A tyrosine stands out from one helix of our target, the bacterial protein CowN, with a phenylalanine a turn away on one side and a lysine a turn away on the other. From there the site runs across neighbouring helices to the cysteine that ends the chain.

Here is the target: MDERLKGDTAIDRYVTFKGIDCDGNAARVMKLIEQYAVDERYASPFWDYFFNKRHPSSGPEPDDLFLIHTNINQIYDLFQSAEDEAALALLQWVEFNCC

And here is our starting minibinder, 89 residues long: SVEAVLQFLLPSFKSFAKQAPQKSPELFDKYFALSKLGAMDFAKQQEPDISEELLNRIFDKFDNLVKSAIEQGLKGVSDEEILDVLYNN

Here is the predicted structure of the unmutated complex.
């Protein structure tokens, strides 16, 4: 992912999920999960499981979209707990457009 | 443990039920199946001896609960209904 996009505003998040494909928006969801899941407020054995599935010690890495779709309820719960409305909008876009 | 699995399923079921009324029947069935797949994989890692029959019964009861609520025009299911699905098997 291009690091030059990291410092941008909420407008950039809006532009990002409009006009970017499903794989690009899935990667952005994953980055948000990583940022929240390291916070002690959201610590859970589930996030250890999740990242072990994303980066297994052996075998191929599953697609980010597959991991999001199979774990979407936990990701909704995370973003709702963090009260991140932009993340929730992005997750909902992925849910409804990237089946 | 089985209890750890049930504690995991509670918020997952709450979140699914909250999002379910926005889904078409086809999208509902797809996400129900995907959510079940992910949950059963997690459950087996937390409790390798967990009964797949128990988990299938829990998910079938939850499917019926949510579909019934949608058919009745309800916006969700109560915590008590979810707890009954999880613990009364």
């Amino acid at each position: 992912m291009d690091e030059r996009l990291k410092g941008d505003t909420a407008i950039d998040r809006y532009v990002t999920f409009k006009g970017i494909d499903c794989d690009g928006n899935a990667a952005r969801v994953m980055k948000l999960i990583e940022q929240y899941a390291v916070d002690e407020r959201y610590a859970s054995p589930f996030w250890d499981y999740f990242f072990n599935k994303r980066h297994p010690s052996s075998g191929p890495e599953p697609d980010d979209l597959f991991l999001i779709h199979t774990n979407i309820n936990q990701i909704y719960d995370l973003f709702q707990s963090a009260e991140d409305e932009a993340a929730l909008a992005l997750l909902q876009w992925v849910e409804f457009n990237c089946c | 443990s089985v209890e750890a699995v049930l504690q995991f399923l509670l918020p997952s079921f709450k979140s699914f039920a909250k999002q379910a009324p926005q889904k078409s029947p086809e999208l509902f069935d797809k996400y129900f199946a995907l959510s079940k797949l992910g949950a059963m994989d997690f459950a087996k890692q937390q409790e390798p001896d967990i009964s797949e029959e128990l988990l299938n019964r829990i998910f079938d009861k939850f499917d019926n609960l949510v579909k019934s609520a949608i058919e009745q025009g309800l916006k969700g299911v109560s915590d008590e209904e979810i707890l009954d699905v999880l613990y009364n098997n």

The binder uses its first two helices and the loop between them. Helix 2 meets that tyrosine, the target's Y49, helix 1 passes over the target's N73 and Y76, and the loop reaches the target's E95. Every structure and every effect on binding I describe is a computer prediction, and none is measured. Each variant mutates the best design so far, which I call the template.

We begin with D to M at position 41, whose predicted binding to the target places it far below the template. The aspartate, on helix 2, hydrogen-bonds to the target's Y49, rests against it, and forms a salt bridge with the target's K53. Methionine yields no reliable binding arrangement, plausibly because it can replace neither polar interaction.

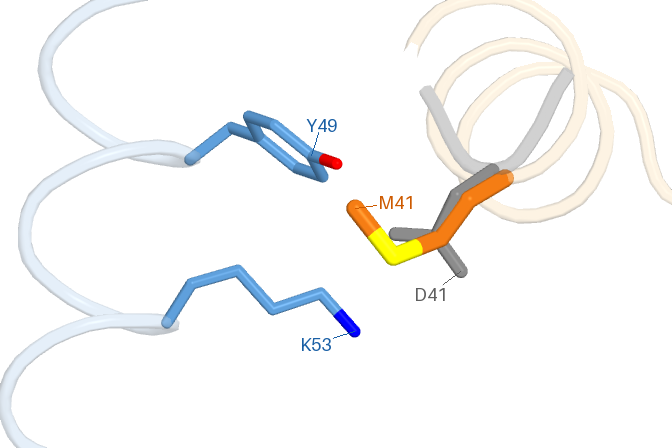
D to M at position 41, overlaid on the template's pose, with the old side chain gray, the new one orange, and target Y49 and K53 blue. Only one of the repeated predictions is pictured each time, with dashes for its possible hydrogen bonds; the text follows the consensus of the predictions, so the two can differ.

G to Y at position 38, compared with the template, is predicted to reduce affinity sharply. This helix 2 glycine just grazes the target's Y49 and T70, and with tyrosine the binder cannot be placed with confidence. I infer that the helix lies too close to the target here to admit a ring.

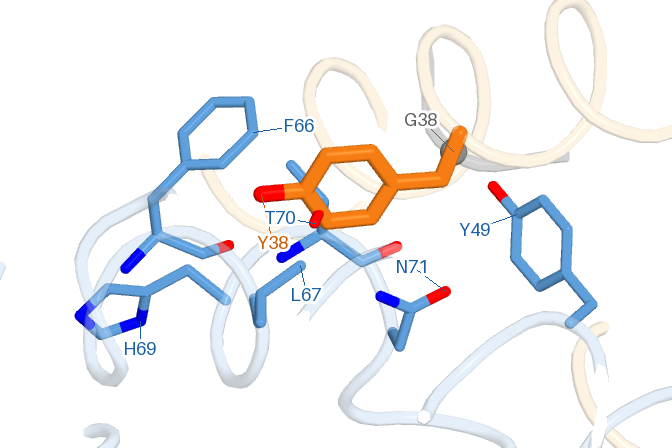
G to Y at position 38, overlaid on the template's pose, near target Y49, F66, H69 and T70.

The modeled complex suggests that Q to R at position 19 tightens binding greatly. On helix 1, both side chains lie against the target's Y76, so the contacts alone don't explain the gain. A long, positive side chain may suit a spot with an aromatic ring and the target's acidic E95 nearby. This variant becomes the template.

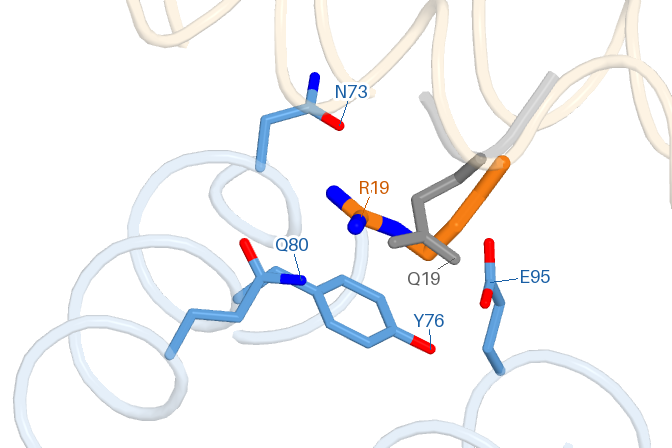
Q to R at position 19, with target N73, Y76, Q80 and E95.

The way I see it, F to L at position 42 is a large predicted loss for binding. Leucine on helix 2 still meets the target's F46 and Y49, as phenylalanine does. But the binder's F8 and S12 lose contact with the target's Q74, and its D41 stops packing against Y49. Perhaps the smaller side chain seats this whole region less well.

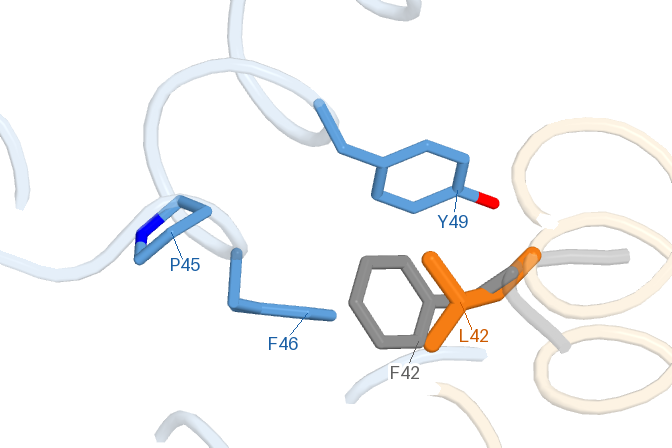
F to L at position 42, with target P45, F46 and Y49.

Computed binding for V to L at position 2 puts it level with the template. Neither residue, at the start of helix 1, keeps a contact with the target. The binder's F42 picks up the target's P45, to no evident benefit, and valine stays.

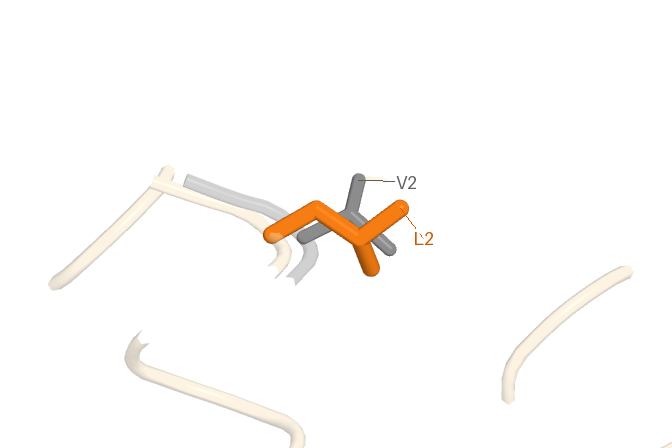
V to L at position 2, with no target residue near enough to draw.

E to D at position 52 is predicted to preserve the template's affinity. We are on helix 3, where neither acid engages the target, so shortening the side chain presumably matters little. The template stands.

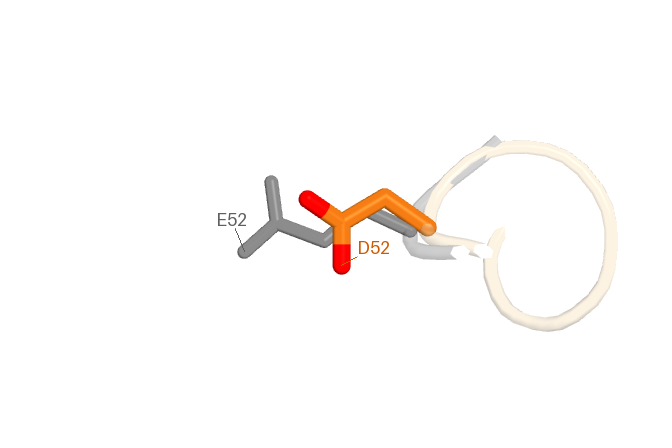
E to D at position 52, with no target residue within drawing range.

In the modeled complex, D to V at position 41 loosens binding severely. Valine only brushes the target's Y49 and K53, giving up the hydrogen bond and salt bridge, and the binder's K30 comes off the target's C99. Two different hydrophobic residues have now fared badly here, which suggests that aspartate's polar chemistry is what counts.

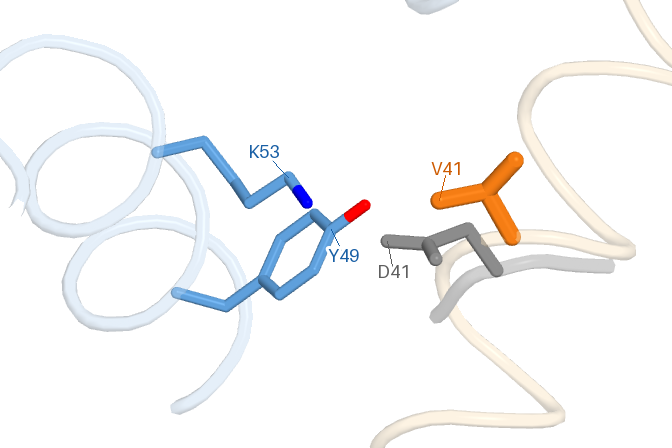
D to V at position 41, with target Y49 and K53.

I read S to M at position 35 as a large loss for predicted binding. In the template this helix 2 serine lightly touches the target's H69, T70 and N73. Methionine skims only the last two, and the binder's Q22 loses its hydrogen bond to the target's Q92. The added bulk buys no packing and may shift the helices.

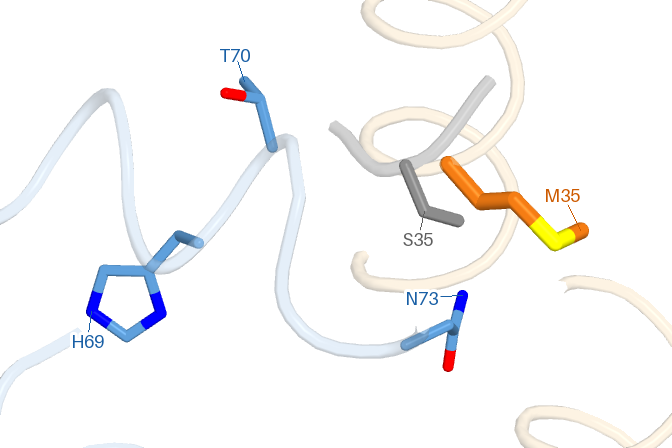
S to M at position 35, with target H69, T70 and N73.

The prediction for Y to S at position 31 places it above the template. The tyrosine, on helix 2, packs against the target's H69, I72, E95 and C99, and hydrogen-bonds to H69 and the E95 backbone. Serine retains only a glancing touch on C99.

Meanwhile, helix 1 rearranges around the target's N73. The binder's S15 hydrogen bond and F16 packing there give way to hydrogen bonds from R19 and the backbones of S12 and F16. My inference is that removing the ring lets helix 1 settle more favorably, so a residue rich in contacts can still be worth replacing. We carry S31 forward alongside R19.

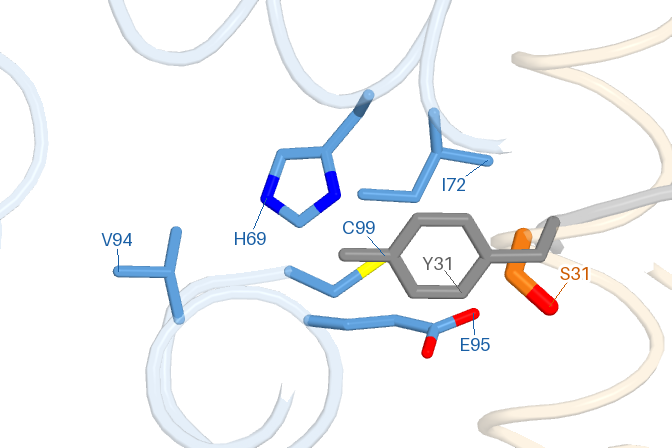
Y to S at position 31, with target H69, I72, E95 and C99.

Against this new template, L to Y at position 37 is expected to leave affinity about the same. Both residues lean from helix 2 onto the target's F66, which seems content with either surface. The binder's K23 loses its packing against the target's E95, and we keep leucine.

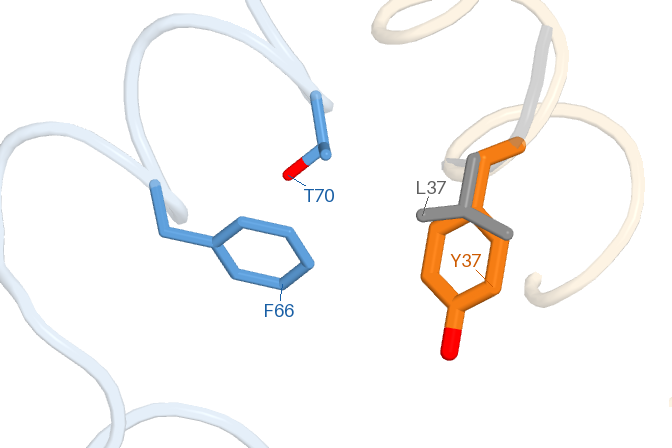
L to Y at position 37, with target F66 and T70.

The modeled complex suggests that S to T at position 15 does not change binding. On helix 1, threonine keeps serine's contact with the target's N73 and adds Y76. The binder's S12, F16 and R19 lose their hydrogen bonds to N73, while F16 regains packing there, and R19 and S31 bond to the target's Q92 and E95, respectively. The trades appear to cancel, and serine stays.

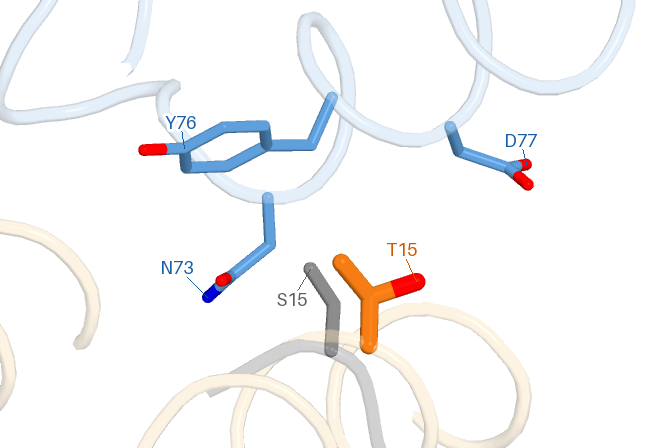
S to T at position 15, with target N73, Y76 and D77.

To my eye, F to Y at position 42 is a non-event for predicted binding. Tyrosine holds the same contacts with the target's F46 and Y49. Set beside the leucine variant, this suggests that the aromatic ring matters and an extra hydroxyl is tolerated. The template keeps phenylalanine.

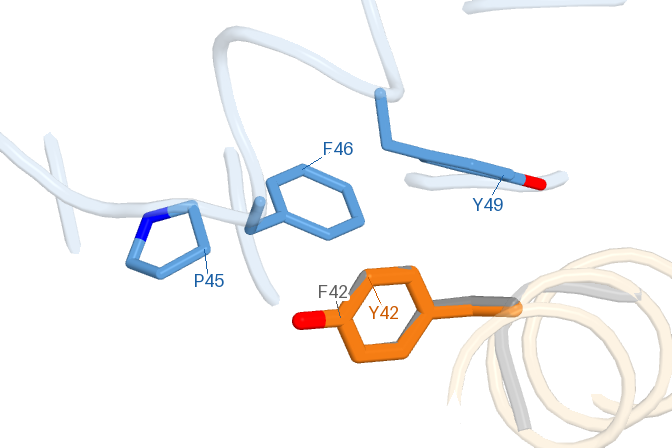
F to Y at position 42, with target P45, F46 and Y49.

Q to M at position 22 comes out level with the template in computed binding. At the end of helix 1, methionine gives up glutamine's hydrogen bond to the target's Q92 but still rests on the target's F96. That bond looks dispensable, though the mutation is not kept.

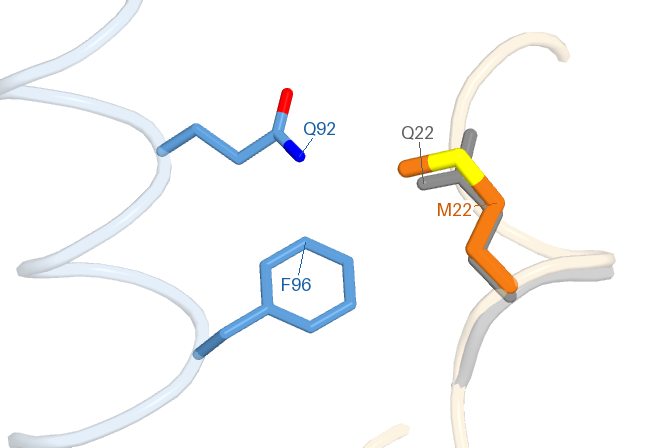
Q to M at position 22, with target Q92 and F96.

S to Q at position 15, compared with the template, is predicted to preserve affinity. Glutamine extends serine's contact with the target's N73 to Y76 and D77, and both it and the binder's K18 hydrogen-bond to the target's Q80. The binder's S12 loses its backbone bond to N73. More contacts bring no clear advantage, so serine remains.

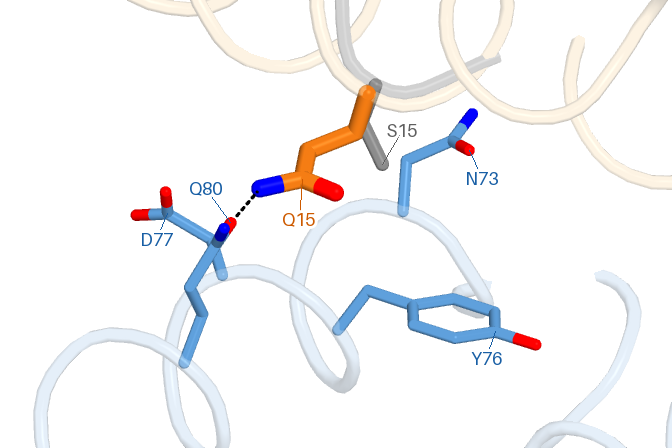
S to Q at position 15, with target N73, Y76, D77 and Q80.

As modeled, K to E at position 23 loosens binding. The loop lysine lies against the target's E95 and F96 and forms a salt bridge with E95. Glutamate instead puts two negative charges together, and repulsion is the likely cost. The binder also loses R19's packing against E95 and the backbone bonds from S12 and F16 to the target's N73.

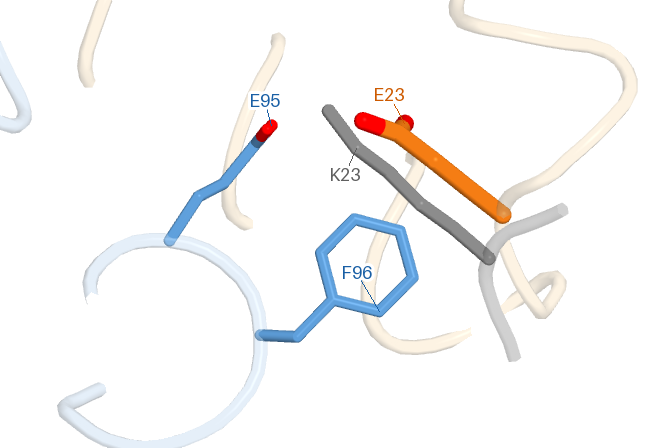
K to E at position 23, with target E95 and F96.

The way I see it, R to E at position 19 is a predicted loss for binding. In this template, arginine hydrogen-bonds to the target's N73, packs against Y76 and E95, and makes a salt bridge with E95. Glutamate keeps Y76 and finds a hydrogen bond to the target's Q80, but forfeits the rest. Helix 1 reshuffles its contacts with N73, and the binder's Q22 leaves the target's F96. Since arginine has outdone both glutamine and glutamate, positive charge probably helps here.

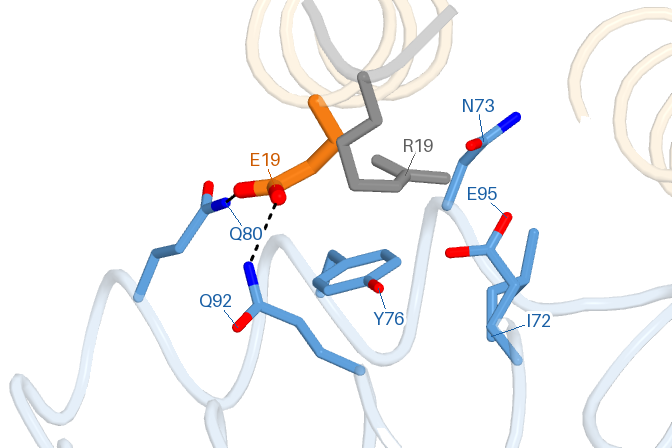
R to E at position 19, with target N73, Y76, Q80 and E95.

The best design overall therefore carries two mutations, Q to R at position 19 and Y to S at position 31, and is predicted, with a confidently modeled interface, to bind far better than the start.

Here is its sequence: SVEAVLQFLLPSFKSFAKRAPQKSPELFDKSFALSKLGAMDFAKQQEPDISEELLNRIFDKFDNLVKSAIEQGLKGVSDEEILDVLYNN

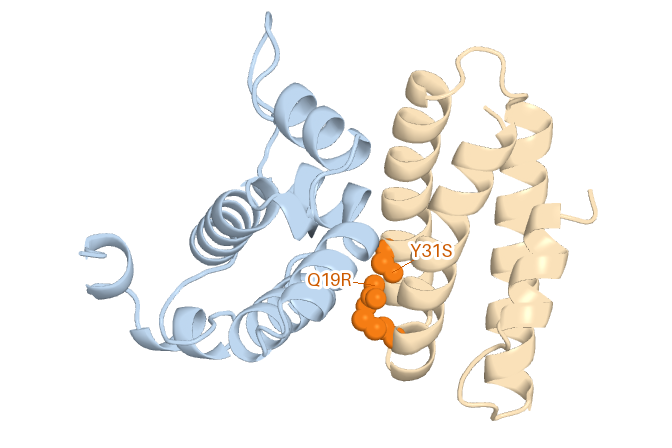
The whole final complex, target pale blue and binder pale orange, with the side chains changed at positions 19 and 31 as orange spheres.

So what does this target want? Around its Y49, the predictions favor an aspartate at binder position 41, also pairing with the target's K53, and an aromatic ring at 42, also meeting the target's F46. Near its E95, they favor positive side chains, arginine at binder position 19 and lysine at 23. Between these patches they favor small binder residues, serine at 31 and 35 and glycine at 38, with helix 1 lying against the target's N73. The binder's F8, L27 and L34 add hydrophobic packing, though no variant tests them, while positions 15, 22 and 37 tolerate the substitutions tried. The predictions argue against bulk at 31, 35 or 38, a hydrophobic residue at 41, losing the ring at 42, and negative charge at 19 or 23.